The target is a NUDIX hydrolase from the bacterial family Pseudonocardiaceae, or possibly one domain of it. Its binding site is a mostly helical surface, where a hydrophobic patch is bordered by charged side chains.

Target sequence: MWWLQLSISRLDRLHIRTDAAWAALDAALSRRCVVARAIALVQQDSRLRAAADAAEASPRSGRELAENRLTRILTDVTHPALSAELADAQHRVMLARLVYNDAVTDTRALRATWAVRFFHQAGRAPLPDYFEINDQY

The starting design is a 71-residue minibinder that meets this surface with two helices.

Starting sequence: MSEKEKGLARAVDAARIALLAVKALERQHGGEGPSEEEREILARTLRNVFKKFKVDPKEAEEAFRRYLERQ

Co-folded model of the target and the binder:
Amino acid sequence: MWWLQLSISRLDRLHIRTDAAWAALDAALSRRCVVARAIALVQQDSRLRAAADAAEASPRSGRELAENRLTRILTDVTHPALSAELADAQHRVMLARLVYNDAVTDTRALRATWAVRFFHQAGRAPLPDYFEINDQY
Amino acid sequence: MSEKEKGLARAVDAARIALLAVKALERQHGGEGPSEEEREILARTLRNVFKKFKVDPKEAEEAFRRYLERQ
């Protein structure tokens, strides 16, 4: 009884941590879109603007593909005043993704322990998914 | 930091990036500011940030004004 209550409390804390890490990653990705859109405006780059718009508009299920397309277009982008902001935005995405995926790993590990011990249905919350983008700029 | 404070910080940061774009456009235009179309694109970018992070535009404007005064 006591150890089950501790396990439920731990999973609840992991869900809170994962949600917070996702919110941070989502904000970092949105910030990158803002920087990308600013560069696209200054350089009149319609392809970059469309990619940034698509990434911002994408639902979670399509976000990885949209963000990866944006990354590919950003690879060759440079601007005297805005390149430093882009580099910072991409670094923040890399760090936020690392934090989020670590939280996902810990959540999946704990739920696997529950499934072995007691119930396939322990924890009704859906398993979080990793977020896979190229953040090796 | 509260969620409201986080949202305001994100709005100020977006406005700062928009100002960098404005300055870059002024250099490209020989000192003239952004065109009406360019201003609308930047405004829409900021409105998207305000909507996403549930930021009151009037509070964002005030926060950005205070940021500029400290520069």

Every structure and outcome here comes from computer prediction, with nothing measured in a lab. Each design adds mutations to the best binder so far, called the incumbent, and is compared with it.

## Design 1: K4R and H29R

Q: With K4R and H29R, is the binder predicted to become less sticky toward the target?

A: No, it is predicted to be far stickier, and it becomes the incumbent. Both positions lie in the binder's first helix. Position 4 makes no lasting contact before or after, while Arg29 grazes the target's loop residue Gln44, which histidine did not. The binder's Arg44 also no longer sits near the target's Arg49, possibly easing repulsion. These small shifts hardly explain so large a gain.

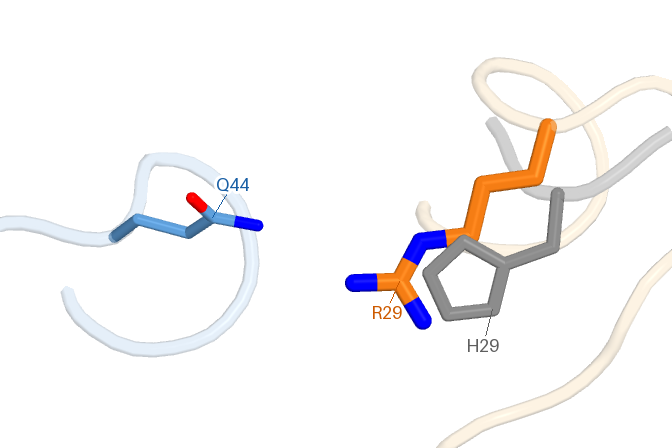
H29R beside the target's Gln44, with the old side chain in gray, the new one in orange and target residues in blue. These views use one predicted model apiece and draw its polar contacts as dashes; the text goes by what most predictions agree on, which may be fewer bonds.

## Design 2: R16E and F53A

Q: Is the R16E, F53A variant worth synthesizing if the goal is tighter binding?

A: No, it is predicted to bind worse. The binder's Arg16, in the first helix, forms a salt bridge with the target's Glu85 despite lying near the target's positive Arg31. Glutamate engages neither. In the second helix, shrinking Phe53 to alanine removes its contact with the target's Ala27, and neighboring Lys52 leaves the target's Ser30. Either mutation could be responsible.

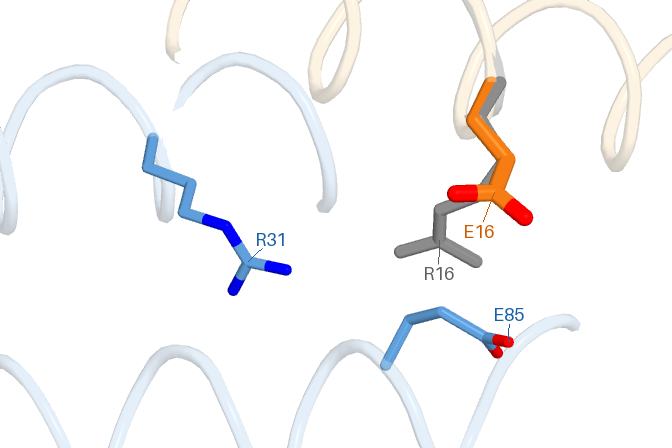
R16E with the target's Arg31 and Glu85.

## Design 3: I17S and Q28N

Q: What is the expected affinity change for I17S with Q28N?

A: A large decrease, with no reliable bound structure. The binder's Ile17, midway along the first helix, rests on the target's Val34 and Val35, whereas Gln28 only brushes the target's Val42. Small, polar serine would cover the valines poorly, making I17S the likelier culprit, though it is not tested alone.

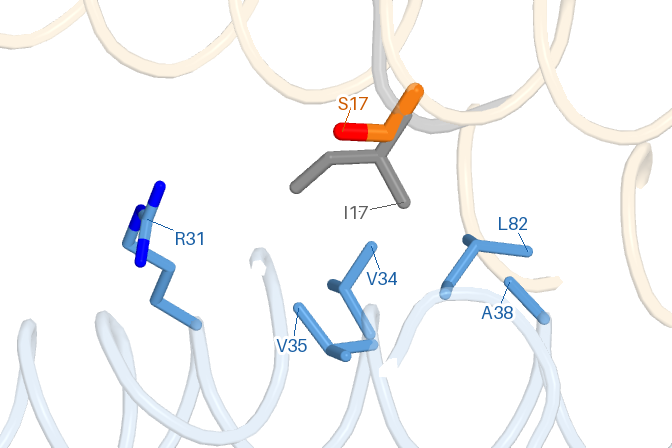
I17S overlaid on the incumbent's pose, with the target's Val34, Val35 and nearby residues.

## Design 4: R16K and L25E

Q: Is the R16K, L25E variant predicted to bind the target worse?

A: Yes, far worse, and its placement on the target is uncertain. Lysine keeps the charge of the binder's Arg16 but has less reach and fewer ways to hydrogen bond with the target's Glu85. Further along the helix, L25E puts a charge where leucine lay against the target's hydrophobic Leu41 and Val42. The pair does not show which matters more.

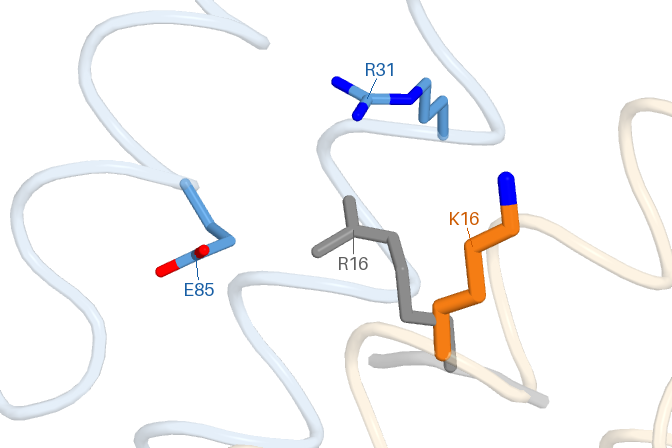
R16K overlaid on the incumbent's pose, with the target's Arg31 and Glu85.

## Design 5: I17L and L42F

Q: Do I17L and L42F make the binder less sticky in the prediction?

A: Yes, far less sticky, and no convincing complex emerges. Both mutations keep hydrophobic character while changing shape. Leucine branches differently from the isoleucine that meets the target's Val34 and Val35, and phenylalanine is bulkier than the binder's Leu42, which touches the target's Leu41 from the second helix. Shape may therefore matter as well as greasiness.

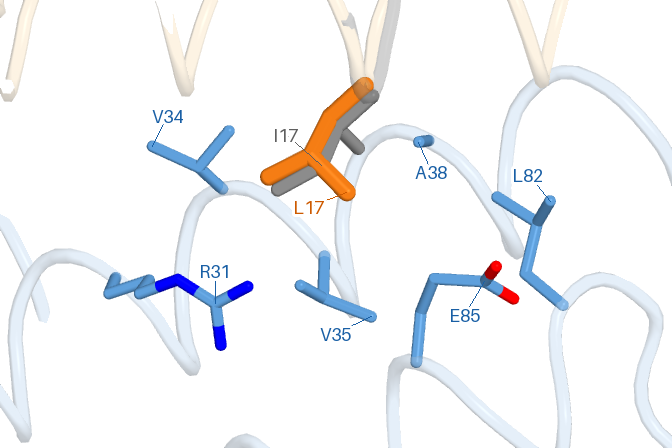
I17L among the target's Val34, Val35 and surrounding residues.

## Design 6: I17A and F53Y

Q: For tighter binding, is I17A with F53Y worth making?

A: No, predicted binding is much weaker, with no dependable docking position. Alanine strips away most of the side chain that covered the target's Val34 and Val35, while tyrosine adds a hydroxyl to the ring beside the target's Ala27. Lost hydrophobic contact is a plausible cause, but the hydroxyl may contribute.

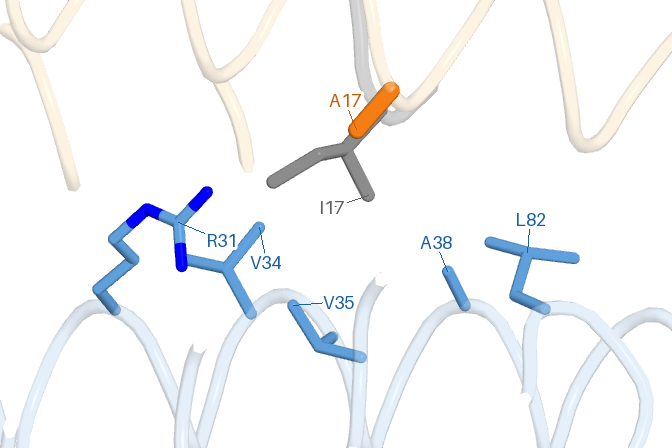
I17A overlaid on the incumbent's pose, near the target's Val34 and Val35.

## Design 7: L25Q and F53V

Q: How is affinity expected to change with L25Q and F53V?

A: It is expected to fall sharply, and the binder finds no well-defined position. Glutamine brings a polar amide to the target's Leu41 and Val42, and valine has less reach than phenylalanine toward the target's Ala27. These contacts lie toward opposite ends of the interface, so the pair may loosen both ends at once.

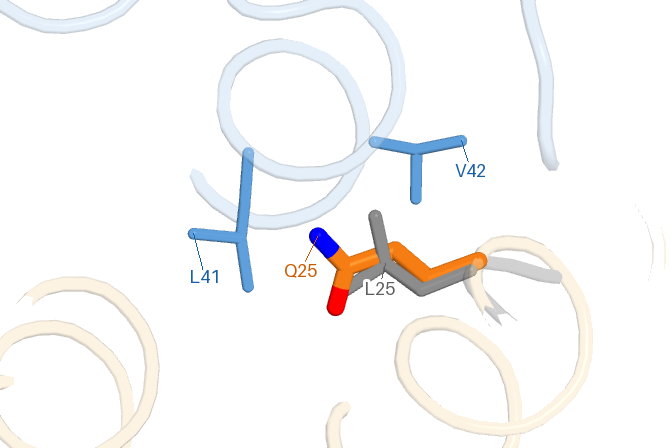
L25Q beside the target's Leu41 and Val42.

## Design 8: L25E and N48Q

Q: Does the prediction have L25E with N48Q binding worse?

A: No, predicted binding is about equal, and the incumbent stays. The binder's Glu25 still lies against the target's Leu41 and Val42, presumably through its methylene groups. In the second helix, position 48 trades a hydrogen bond to the target's Glu56 for one to the target's Arg37.

The binder's Arg29 now hydrogen bonds to the backbone of the target's Leu41 and Val42 and leans on Gln44, while the binder's Arg16 loses its salt bridge. Gains may offset losses here. Either way, L25E is tolerable in this pairing, so it cannot simply be blamed for design 4.

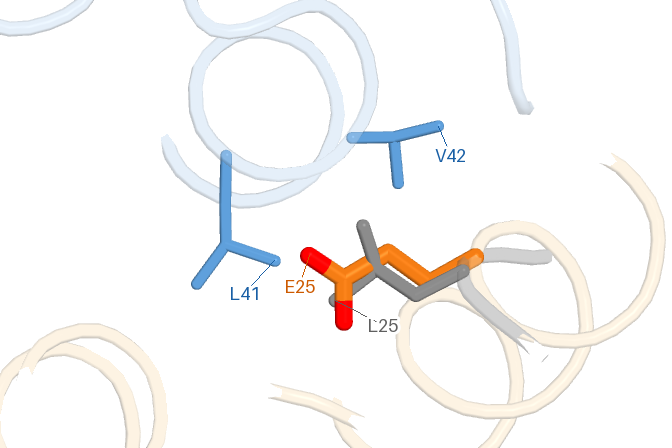
L25E beside the target's Leu41 and Val42.

## Design 9: A21F and K52N

Q: With A21F and K52N, should we expect a less sticky binder?

A: Yes, much less sticky by prediction, with no trustworthy bound arrangement. The binder's Ala21, in the first helix, faces the target's Ala38, and such a close approach probably leaves little room for a ring. Meanwhile, neutral asparagine cannot reproduce the salt bridge between the binder's Lys52 and the target's Asp26.

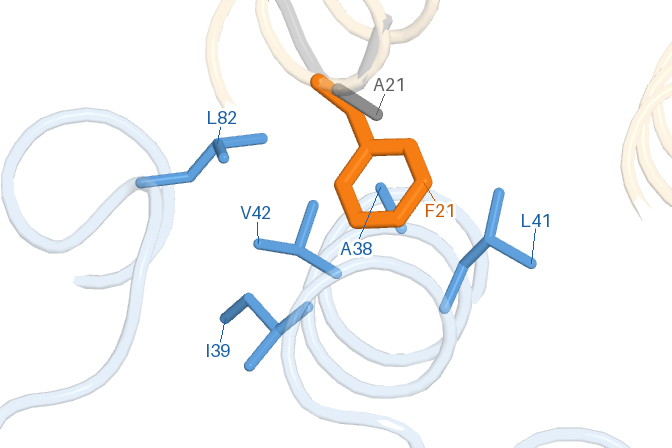
A21F overlaid on the incumbent's pose, with the target's Ala38 and surrounding residues.

## Design 10: D13E and K52N

Q: Would D13E with K52N be worth synthesizing for a tighter grip?

A: No, it is predicted to bind far worse. The binder's Asp13, in the first helix, pairs with the target's Arg31, and the longer glutamate keeps that salt bridge while also reaching the target's Arg92. Asn52, however, gives up the target's Asp26 and Ser30 and only skims Glu56. The lost lysine contacts are the more visible cost, although an extra salt bridge does not prove D13E harmless.

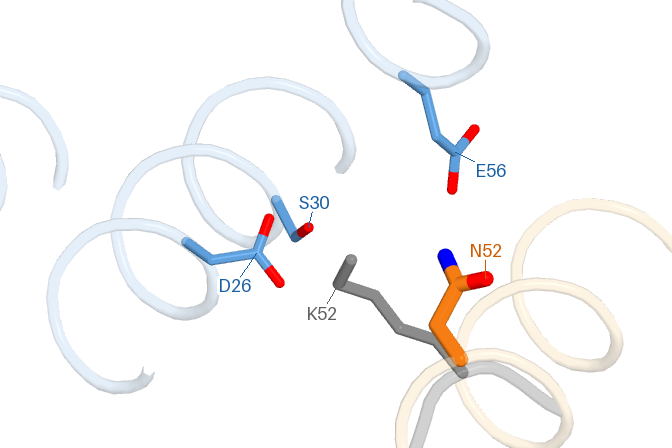
K52N with the target's Asp26, Ser30 and Glu56.

## Design 11: R16A and L20F

Q: What affinity change is expected from R16A and L20F?

A: A large decrease. Alanine at binder position 16 loses the salt bridge to the target's Glu85, and also the proximity to the target's Arg31. One helical turn away, Phe20 touches the target's Leu82 and Glu85 just as leucine did. The missing bridge or an awkward fit of the ring could contribute, but neither is isolated.

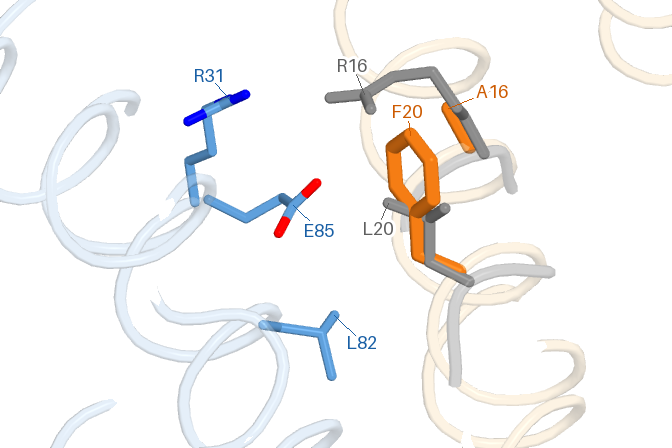
L20F and R16A with the target's Arg31, Leu82 and Glu85.

## Design 12: R16S and I17R

Q: Is the R16S, I17R variant expected to bind worse?

A: Yes, far worse, and the modelled complex is unreliable. The mutations move the binder's positive charge one position along. Serine cannot form a salt bridge with the target's Glu85, and arginine would bring a long, charged side chain to the target's Val34 and Val35, near its Arg31. Every replacement of Ile17 so far has accompanied a large predicted loss.

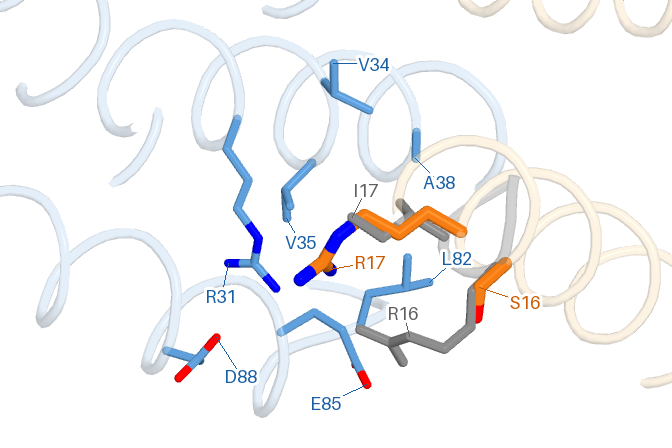
I17R and R16S overlaid on the incumbent's pose, with target residues including Arg31, Val34, Val35 and Glu85.

## Design 13: A21G and F53Y

Q: Do A21G and F53Y reduce the binder's predicted stickiness?

A: Yes, it is predicted to be less sticky. Glycine loses alanine's contact with the target's Ala38 and only grazes the target's Val42 and Leu82, while the binder's Leu20 slips off Leu82. Tyr53 makes glancing contact with the target's Ala27 and Ser30. The fit appears looser, and glycine's flexibility may also destabilize the helix.

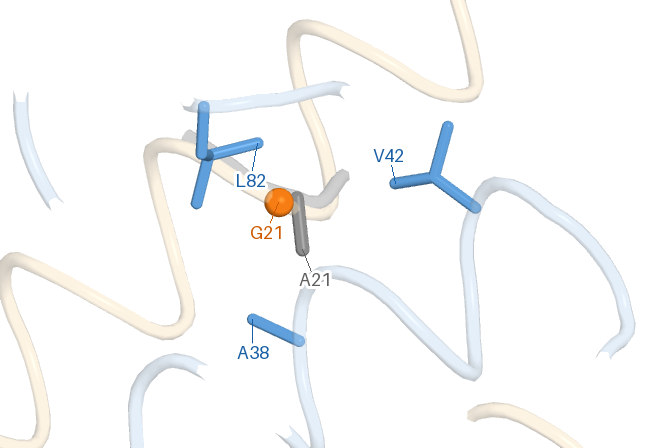
A21G with the target's Ala38, Val42 and Leu82.

## Design 14: A15M and Q28L

Q: Is A15M with Q28L worth making if tighter binding is the aim?

A: Yes, likely worth it: predicted binding improves, and this becomes the incumbent, retaining K4R and H29R. Binder position 15 has no persistent target contact with either residue. Leu28 brushes the target's Val42 as glutamine did, though a nonpolar side chain may suit that neighbor better. The binder's Lys52 is also no longer close to the target's positive Arg63. The contacts offer no firm explanation.

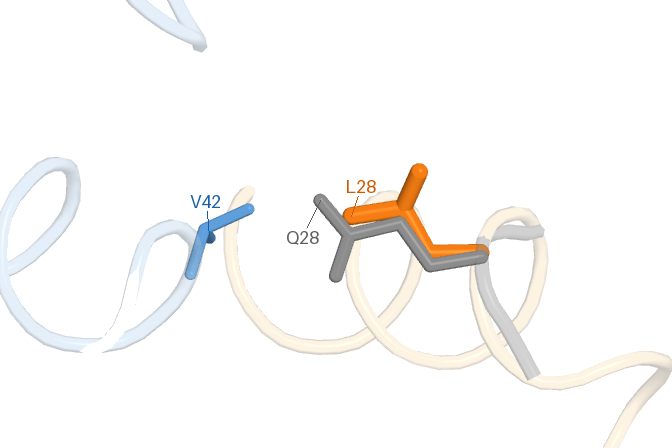
Q28L beside the target's Val42.

## Design 15: A14N and K52I

Q: What is the expected effect of A14N and K52I on affinity?

A: A decrease. Binder position 14 still just touches the target's Val34 and now skims Arg31 too. Isoleucine at position 52 loses the salt bridge to the target's Asp26 and keeps only faint contact with Ser30. New interactions elsewhere, including the binder's Asp13 pairing with the target's Arg92, apparently do not compensate.

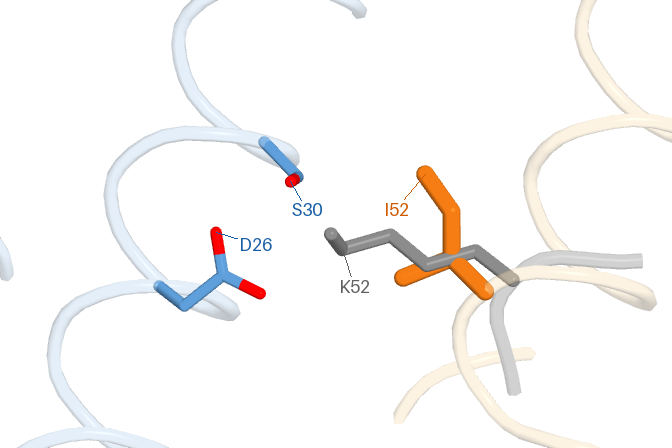
K52I with the target's Asp26 and Ser30.

## Design 16: L25F and I41M

Q: Are L25F and I41M predicted to weaken binding?

A: Yes, predicted binding is weaker. Phe25 keeps leucine's contacts with the target's Leu41 and Val42, and the second helix's Met41 keeps isoleucine's with the target's Leu41 and Arg49. But the binder's Ala21 loses the target's Ala38, and the binder's Glu38 loses the target's Leu41. Bulkier or longer side chains may be propping the surfaces apart.

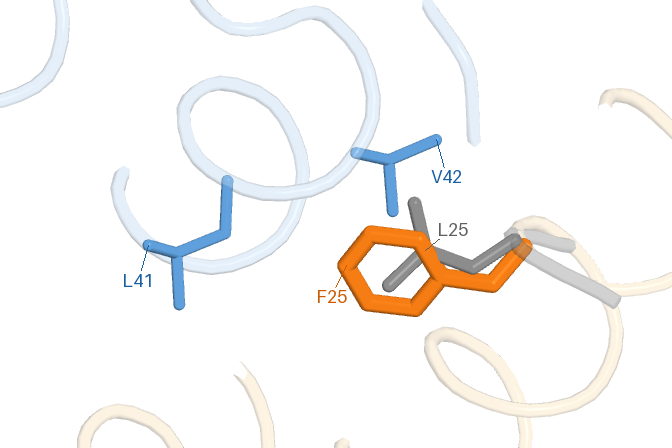
L25F beside the target's Leu41 and Val42.

## Design 17: D13E and L42E

Q: With D13E and L42E, is the modelled binder less sticky?

A: Yes, far less, and it has no clear position on the target. Glu13 could pair with the target's Arg31, as in design 10. L42E, however, places a charge where leucine met the target's hydrophobic Leu41, which is probably costly. Both designs containing D13E fare badly, so it remains a suspect too.

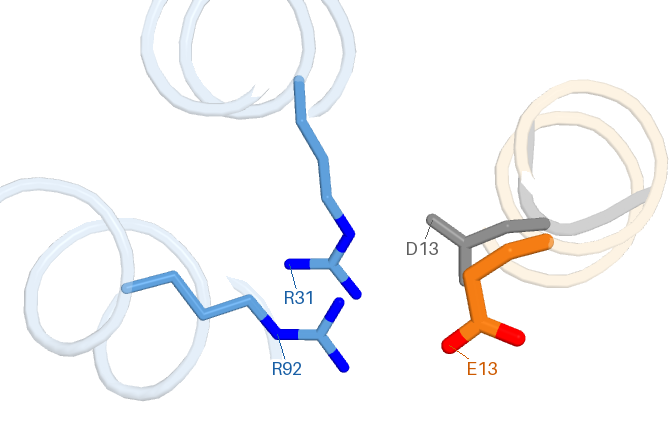
D13E overlaid on the incumbent's pose, with the target's Arg31 and Arg92.

## Design 18: R29Y and K52R

Q: Does R29Y with K52R merit synthesis as a tighter binder?

A: No, it is predicted to bind far worse. Tyr29 grazes the target's Gln44 much as arginine did. Arg52 preserves the salt bridge to the target's Asp26 and the contact with Ser30, but sits near the target's Arg63. Repulsion is a doubtful explanation, since lysine sat near Arg63 in the earlier incumbent too. Losing Arg29 may matter, but the contacts leave the size of the drop unexplained.

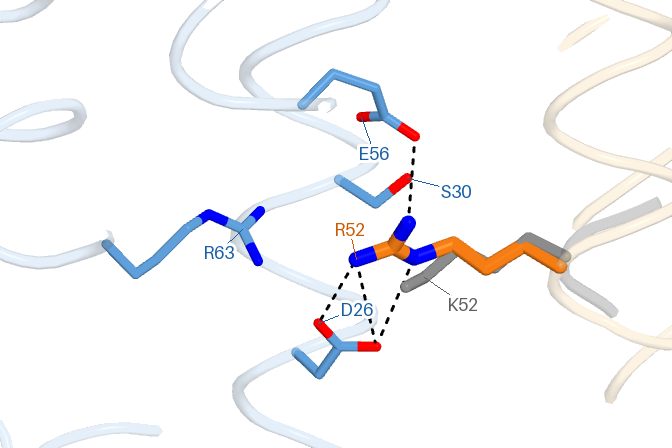
K52R with the target's Asp26, Ser30, Glu56 and Arg63.

## The overall best

Design 14 finishes on top, carrying K4R, A15M, Q28L and H29R. It has a confidently modelled interface and is predicted to bind far better than the starting design.

Final sequence: MSEREKGLARAVDAMRIALLAVKALERLRGGEGPSEEEREILARTLRNVFKKFKVDPKEAEEAFRRYLERQ

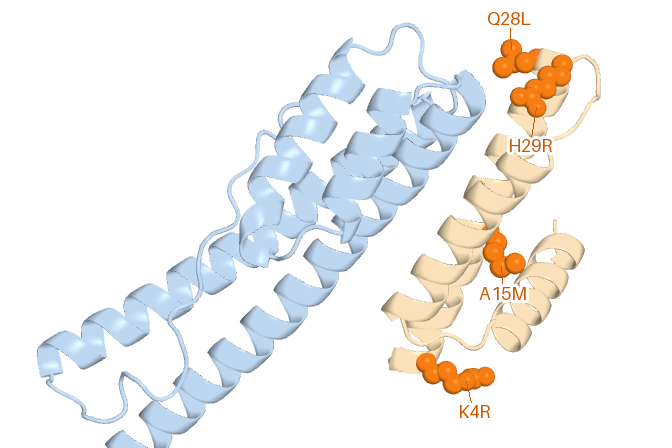
The final complex, with the target in pale blue, the binder in pale orange and side chains that differ from the start as orange spheres.

## What this target wants

Because mutations come in pairs, the preferences at individual positions are inferences. The predictions favor keeping the binder's hydrophobic center: Ile17 on the target's Val34 and Val35, Leu20 on Leu82, small Ala21 opposite Ala38, and Leu25, Ile41 and Leu42 around the target's Leu41. Position 25 can accept glutamate in at least one setting.

Around that center, they favor the binder's Asp13 facing the target's Arg31, Lys52 facing Asp26, and Phe53 against Ala27. Arginine is also favored at binder position 16, although its salt bridge is absent from the final model.

The predictions discourage replacing Ile17 or Lys52 even with close relatives, adding bulk in the center, or charging position 42. The predicted gains come from positions that touch the target lightly or not at all, with arginine at 4 and 29, methionine at 15 and leucine at 28 leaving the central side chains in place.